A glutamate on one of ferredoxin's helices projects from the site studied here, where an antibody Fv meets a mix of acidic side chains and hydrophobic loops. All structures and binding effects are model predictions, and experiments could give different results.

Target sequence: MLKIIHYRNKCIGCGVCIEHTPDCWFIDLDGKARLKGSMKKKDFYVRDVTQVEVAENEQAAKDCPVKIIKVLK

Starting design: VH: EVQLVESGGGLVQPKGSLKLSCAASGFTFSNRIFNWVRQAPGKGLEWVARIYESEGAIVTYYADSVKDRFTISRDDSQSMLYLQMNNLKTEDTAMYYCVRAFLRYWGQGTSVTVSS VL: DIQMTQSPASLSASVGETVTITCRASGNILNAVAWFQQKQGKSPQLLVYNANNLEDGVPSRFSGSGSGTQYSLKINSLQPEDFGSYYCQHYYGTLWTFGGGTKLEIK

Backbone model:
Amino acid sequence: MLKIIHYRNKCIGCGVCIEHTPDCWFIDLDGKARLKGSMKKKDFYVRDVTQVEVAENEQAAKDCPVKIIKVLK
Amino acid sequence: EVQLVESGGGLVQPKGSLKLSCAASGFTFSNRIFNWVRQAPGKGLEWVARIYESEGAIVTYYADSVKDRFTISRDDSQSMLYLQMNNLKTEDTAMYYCVRAFLRYWGQGTSVTVSS
Amino acid sequence: DIQMTQSPASLSASVGETVTITCRASGNILNAVAWFQQKQGKSPQLLVYNANNLEDGVPSRFSGSGSGTQYSLKINSLQPEDFGSYYCQHYYGTLWTFGGGTKLEIK
Repeated sequence: MLKIIHYRNKCIGCGVCIEHTPDCWFIDLDGKARLKGSMKKKDFYVRDVTQVEVAENEQAAKDCPVKIIKVLK
Repeated sequence: EVQLVESGGGLVQPKGSLKLSCAASGFTFSNRIFNWVRQAPGKGLEWVARIYESEGAIVTYYADSVKDRFTISRDDSQSMLYLQMNNLKTEDTAMYYCVRAFLRYWGQGTSVTVSS
Repeated sequence: DIQMTQSPASLSASVGETVTITCRASGNILNAVAWFQQKQGKSPQLLVYNANNLEDGVPSRFSGSGSGTQYSLKINSLQPEDFGSYYCQHYYGTLWTFGGGTKLEIK
């Protein structure tokens, strides 16, 4: 299953992920990025994604300076 | 093609006001993060302000050098970014750039001169 | 606020030489650093981001390195088009700052 994992507590708030796919990400009021529709687990947030969303989120993961976005295929 | 075109620069006296505009095209304007960056003549780059939207709320950040004097704003229906500059000082003399996408896309700038 | 101290402020070099420009951050910025080139009369252009990621279309003679508080831009085999000004910039957190710049001049 196609999933995105986000270790949000390590986010530095740079906004790079929003520039790749603003349909999936926004900067919340605490200054950190949030994956829209994600569910919180103990240490991370997770959401299923469609095949259309994969390429842009792989680019967001690559460009995240703290490498906290994971795309699971 | 991403385009950012600044306008509204000119000569202004100290303590005066000026409003800069940035017309954006070639991309969906909403949900984007925008910045203003300036450069005094013969000097380096200085980040000035950032604006983005968070779930319907507008969020802004400013450099200490311009805080409480400058206001960044946006009009998404017109794809316009603005910088309202009040209580201008000679130190505000600079080329002002509209910038998007992690400082990857820059306009050509608009010149502001603050002089008596 | 995290400040960026860039050195040298100016540098003279000949075509074909290799040069290195450095930036020190006043706190750990976790590789959230970019390097820009500005040719006279032009807008800045992104060269490197995330400390060592080369922007698409930038010649491979440019490279970035560093971690923590210390970062560098290296230009191998200078070309005539490489003369101009260079800036580092951090994007750690909500308040961003540029280094003071390096003017690279032909010797």

Each chain is numbered sequentially, without an antibody numbering scheme. Binder residues carry HC (heavy chain) or LC (light chain), and unprefixed residues belong to the target. The HC loops face that glutamate, E19, along with V16 and the stretch from F26 to L29, while the LC covers I12 and D63 to V66. Each trial modifies the current lead, initially the starting design, and is compared with it.

Trial 1 combines HC R32->W, HC R100->N and LC L30->W. Both arginines form salt bridges with E19, HC R32 also hydrogen-bonds to its backbone and packs on P22, and LC L30 rests on V66. The result is a large predicted loss, with no reliable model of the complex. Removing both positive charges beside E19 is a plausible cause, although the added bulk near V66 may contribute.

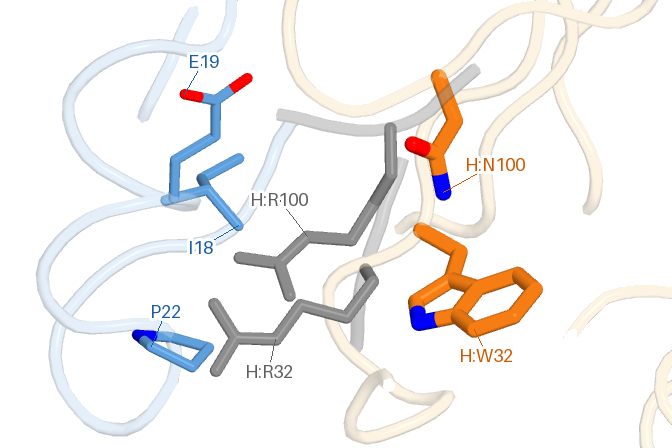
HC R32->W and HC R100->N near I18, E19 and P22, with old side chains in gray, new ones in orange and target residues in blue. Each close-up shows one of several predicted models, with close polar atoms joined by dashes; the text goes by what most predictions agree on, which may be fewer bonds.

Trial 2 makes HC R32->K at the E19 salt bridge, HC F102->M against V16, and LC Y49->K at a framework tyrosine that packs on and hydrogen-bonds to D63. Predicted affinity is lower. The methionine still meets V16, but the lysines only graze E19 and D63. Positive charge alone seems insufficient, perhaps because lysine lacks the flat, hydrogen-bonding end groups of arginine and tyrosine.

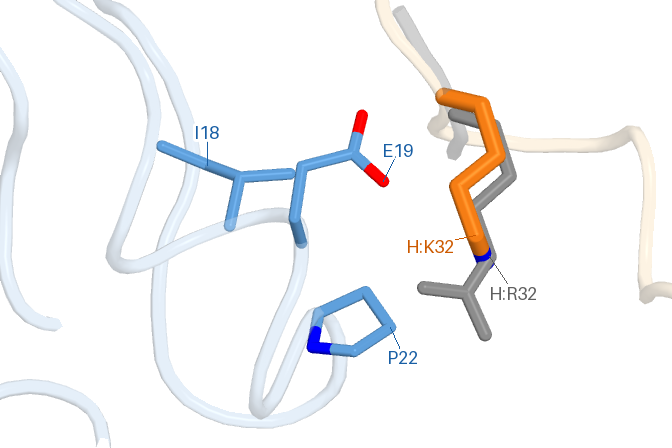
HC R32->K with I18, E19 and P22.

In trial 3, HC I33->N replaces a side chain lying on G15 and I27, and HC E55->F replaces one lying on F26. The variant is expected to be a weaker binder. The phenylalanine keeps the F26 contact, whereas the asparagine hardly reaches G15, I18 or I27, suggesting that this nonpolar patch is poorly served by a polar amide.

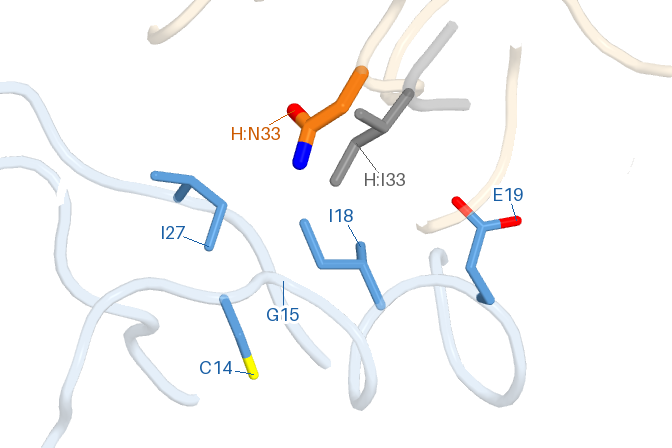
HC I33->N with C14, G15, I18, E19 and I27.

Trial 4 tests LC A32->I, where the alanine packs on P65. Predicted affinity is far lower, and the binding geometry becomes uncertain. There is probably too little room beside the proline for a larger, branched side chain.

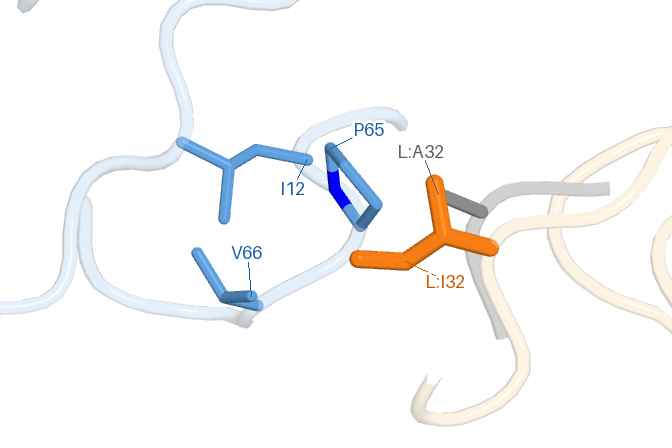
LC A32->I with I12, P65 and V66.

Trial 5 introduces HC V59->R at a position that just brushes L29. A large predicted loss follows, without a dependable bound structure. A long, charged group may suit this leucine's surroundings poorly, but the original contact is too slight to explain the size of the effect.

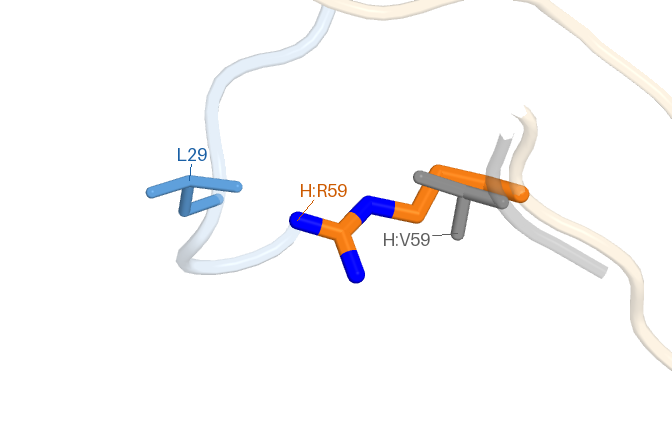
HC V59->R beside L29.

Trial 6 joins HC S54->F, LC A32->F and LC W96->Y. The serine hydrogen-bonds to the I27 backbone, the alanine sits on P65, and the tryptophan grazes C14. This design is expected to be a much weaker binder, and it cannot be placed on the target with confidence. Crowding at either small residue could be responsible, which for LC A32 would agree with trial 4.

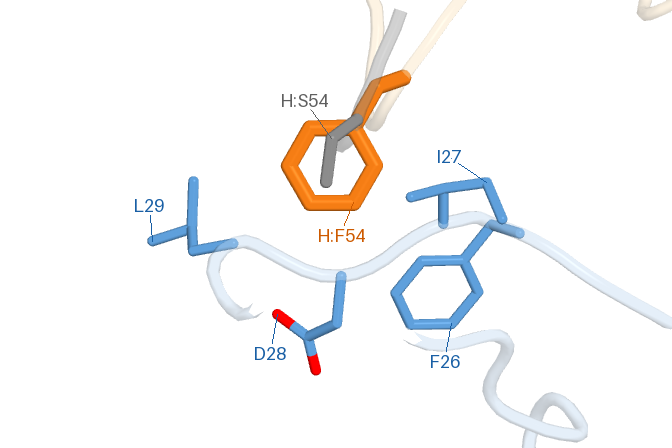
HC S54->F with F26, I27, D28 and L29.

Trial 7 shortens the side chain resting on F26 through HC E55->A. Predicted affinity is essentially unchanged, so the mutation is not kept. The alanine has no stable contact, while HC R50 gains a hydrogen bond to the C14 backbone. The F26 contact appears dispensable here, or the new bond offsets its loss.

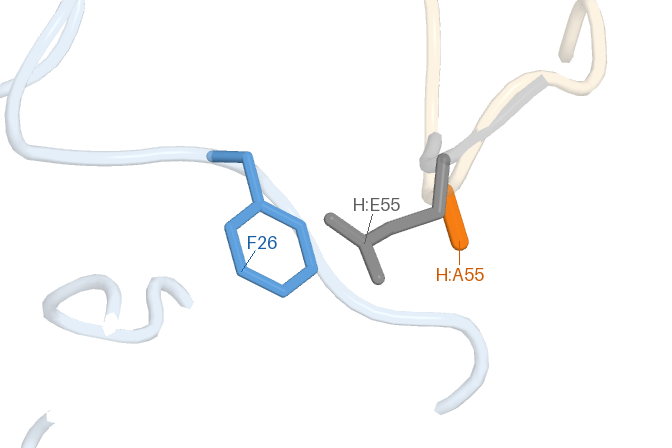
HC E55->A beside F26.

Trial 8 comprises HC F102->A at V16, LC N31->R at the fringe of P65, and LC Y49->F, which removes the hydroxyl bonded to D63. There is no clear predicted change, and the current lead stays. The alanine still packs on V16, the arginine remains marginal, and the phenylalanine retains packing on D63. A new salt bridge from HC R104 to D63 may compensate for the missing hydrogen bond.

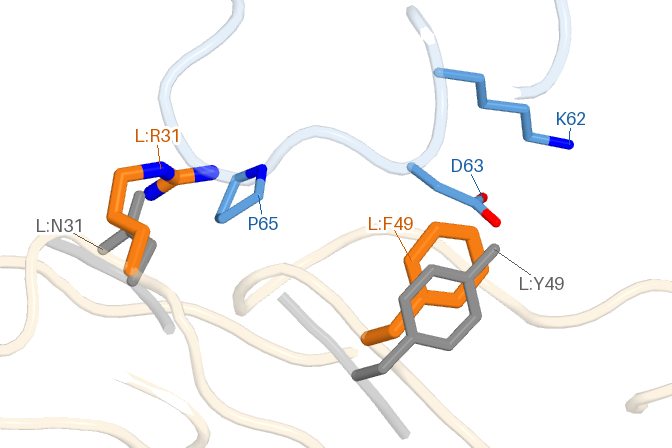
LC Y49->F and LC N31->R with K62, D63 and P65.

Trial 9 pairs HC V59->R, at the edge of L29, with LC N50->I, where the asparagine hydrogen-bonds to the D63 backbone and packs on P65. The pair gives a predicted loss. The arginine now packs on L29, so it can be accommodated in some models. The isoleucine contacts D63 and P65 without the hydrogen bond, and HC R32 loses its salt bridge to E19. The added packing apparently fails to repay these polar interactions.

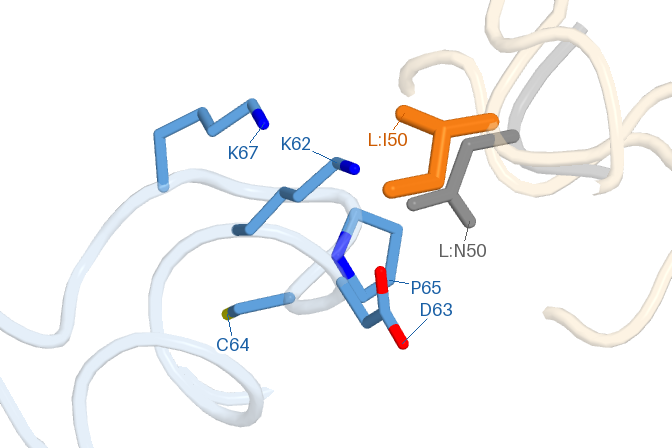
LC N50->I with K62, D63, C64, P65 and K67.

Trial 10 makes HC A57->I and HC A101->G, at alanines that respectively skim L29 and pack on E19. Predicted affinity is higher, and this design becomes the current lead. The isoleucine packs on L29, the glycine scarcely touches E19, and HC I33 gains contact with I18. Better hydrophobic coverage and more room near the helix are both possible explanations, as neither mutation is tested alone.

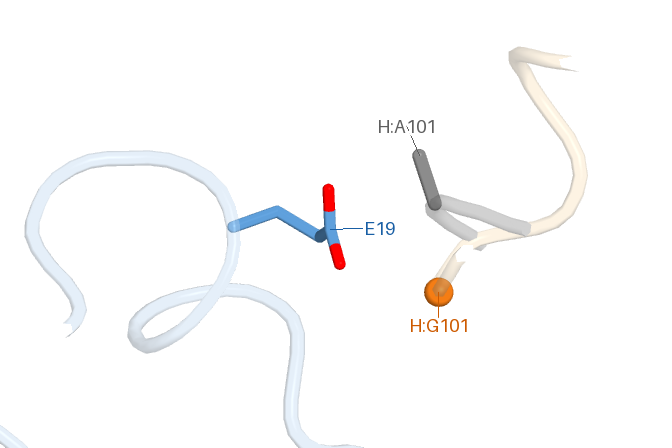
HC A101->G beside E19.

Trial 11 applies HC R32->Y at E19 and P22, LC L30->D at V66, and LC V33->L at a position with no steady target contact. The predicted loss is large, and no trustworthy complex emerges. Tyrosine cannot replace the salt bridge, and aspartate would put a charge against a hydrophobic valine, so either could contribute.

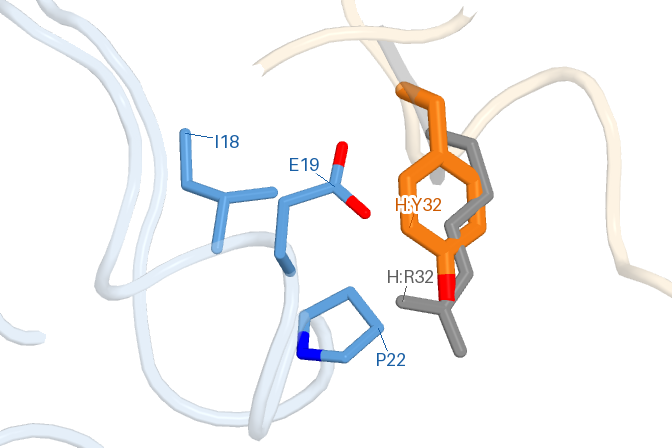
HC R32->Y with I18, E19 and P22.

Trial 12 changes a residue with no lasting target contact, through LC L95->P. It yields a predicted gain and is carried forward. The proline also stays clear of the target, but HC Y52 gains a hydrogen bond to the D28 backbone and HC S54 packs on D28, while LC G93 loses its backbone bond to I12. The effect is presumably indirect, with proline constraining the third LC loop and adjusting how the Fv sits.

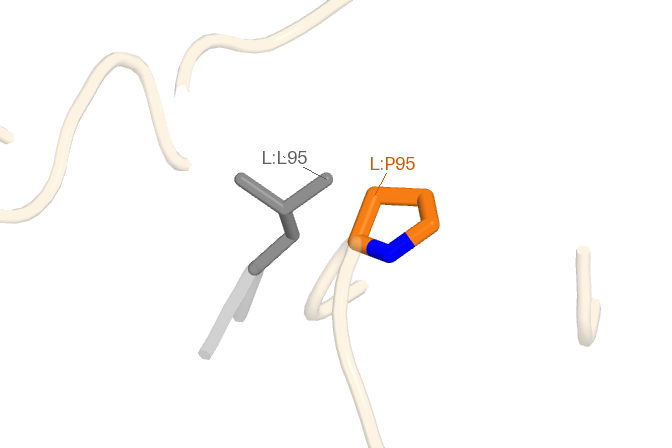
LC L95->P, with no target residue close enough to be drawn.

Trial 13 combines HC S54->N with LC G93->E. The serine now hydrogen-bonds to D28 and the I27 backbone and packs on D28 and L29, while the glycine lightly touches I12. Predicted affinity falls sharply. The asparagine bonds to D28 and packs on F26 and L29, but the I27 bond disappears, as does HC E55 packing on F26. The glutamate finds no steady partner. Serine may fit the target backbone better, though losing the flexible glycine could also matter.

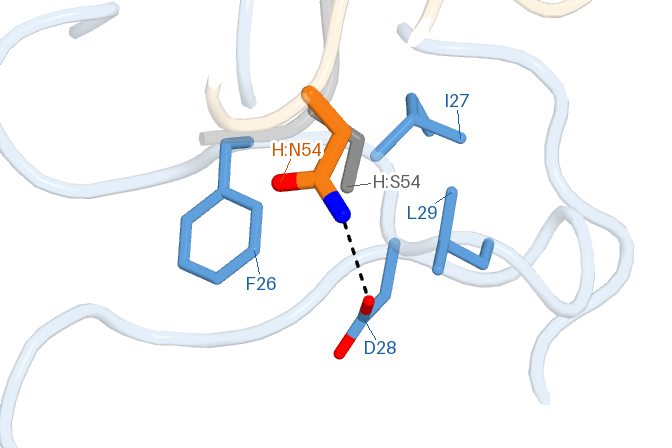
HC S54->N with F26, I27, D28 and L29.

Trial 14 revisits those positions, which face I27 to L29 and I12, with HC S54->R and LC G93->D, and adds LC A32->S where the alanine now grazes I12 and P65. A much weaker binder is expected. The arginine forms a salt bridge with D28 and packs on F26, D28 and L29, yet the I27 bond and the HC E55 contact with F26 again vanish. LC S32 stays peripheral and LC D93 makes no stable contact. The shared pattern implicates a larger residue at HC 54, an acid at LC 93, or both.

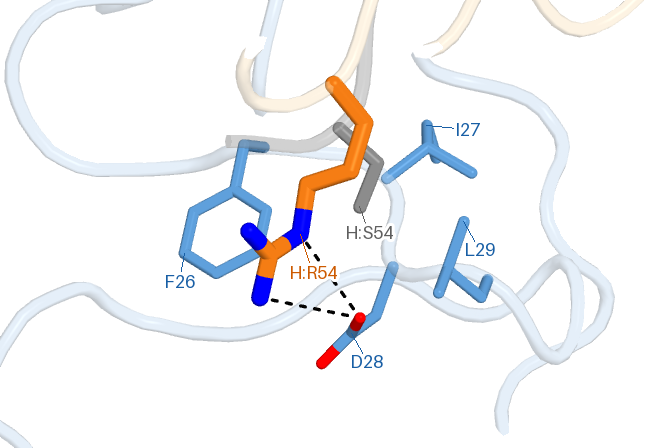
HC S54->R with F26, I27, D28 and L29.

Trial 15 brings together HC I33->L against I18 and I27, HC R100->V at the E19 salt bridge, and LC A32->L near I12 and P65. The outcome is a large predicted loss with an unresolved binding mode. Removing a charge beside E19 and enlarging LC A32 both echo earlier trials, so the conservative leucine at HC 33 cannot be judged separately.

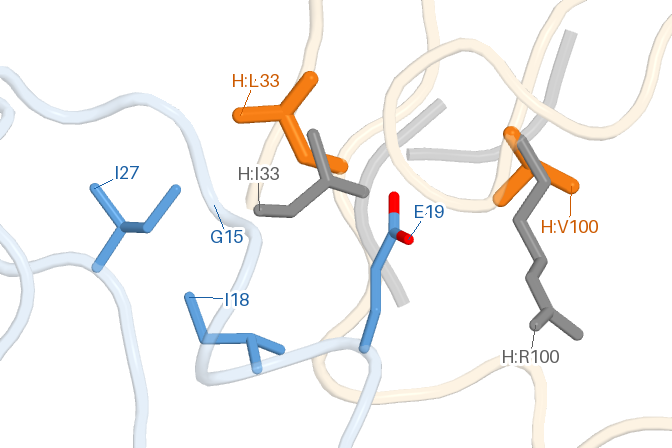
HC I33->L and HC R100->V with G15, I18, E19 and I27.

Trial 16 makes HC I57->P on L29, together with HC Y105->M and LC W96->F, at residues that brush E19 and C14, respectively. The variant is expected to be a stronger binder and is retained. The proline keeps the L29 packing, the methionine has no steady contact, and the phenylalanine remains at the margin of C14. HC R50 and HC S54 gain hydrogen bonds to the C14 and L29 backbones, and HC E55 forms a salt bridge with K36. The HC Y52 bond to D28 and HC S54 packing on D28 are lost. Proline may reshape the second HC loop favorably, but its share of the gain is not isolated.

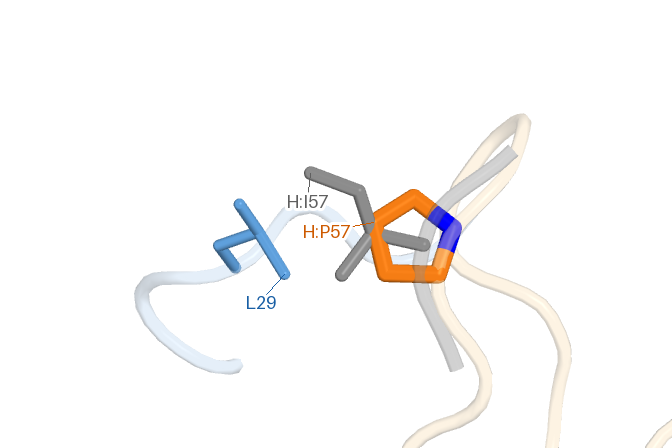
HC I57->P beside L29.

This design is the best overall, with a confidently modelled interface and far higher predicted affinity than the start. It carries HC A57->P, HC A101->G, HC Y105->M, LC L95->P and LC W96->F.

Final design: VH: EVQLVESGGGLVQPKGSLKLSCAASGFTFSNRIFNWVRQAPGKGLEWVARIYESEGPIVTYYADSVKDRFTISRDDSQSMLYLQMNNLKTEDTAMYYCVRGFLRMWGQGTSVTVSS VL: DIQMTQSPASLSASVGETVTITCRASGNILNAVAWFQQKQGKSPQLLVYNANNLEDGVPSRFSGSGSGTQYSLKINSLQPEDFGSYYCQHYYGTPFTFGGGTKLEIK

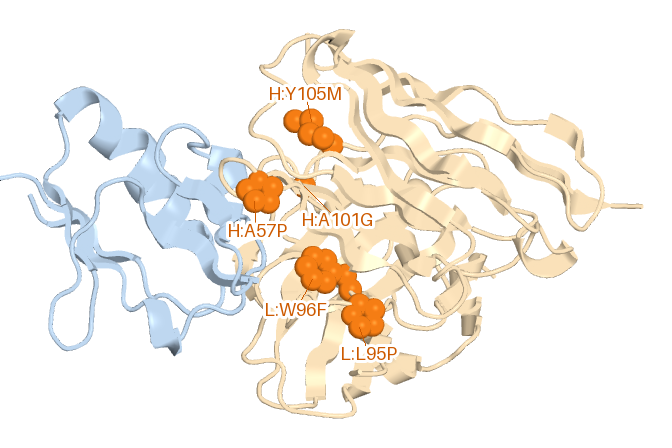
The final complex, with the target in pale blue, the binder in pale orange and side chains that differ from the start as orange spheres.

The predictions favor arginines at HC 32 and HC 100 around E19, with LC Y49, LC N50 and HC R104 supplying polar partners for D63. They favor nonpolar side chains at HC 33 against I18 and I27, at HC 57 against L29, and at LC 30 against V66. Small residues suit HC 54, where serine reaches the target backbone, and LC 32, beside P65. HC 55 and HC 102 appear more tolerant, and proline at LC 95 helps without touching the target. The changes to avoid are bulk at LC 32 and arginine at HC 59, each unfavorable alone. On evidence from combined mutations only, the predictions also disfavor replacing either arginine at E19, enlarging HC 54, and placing a polar residue at HC 33 or an acid at LC 93.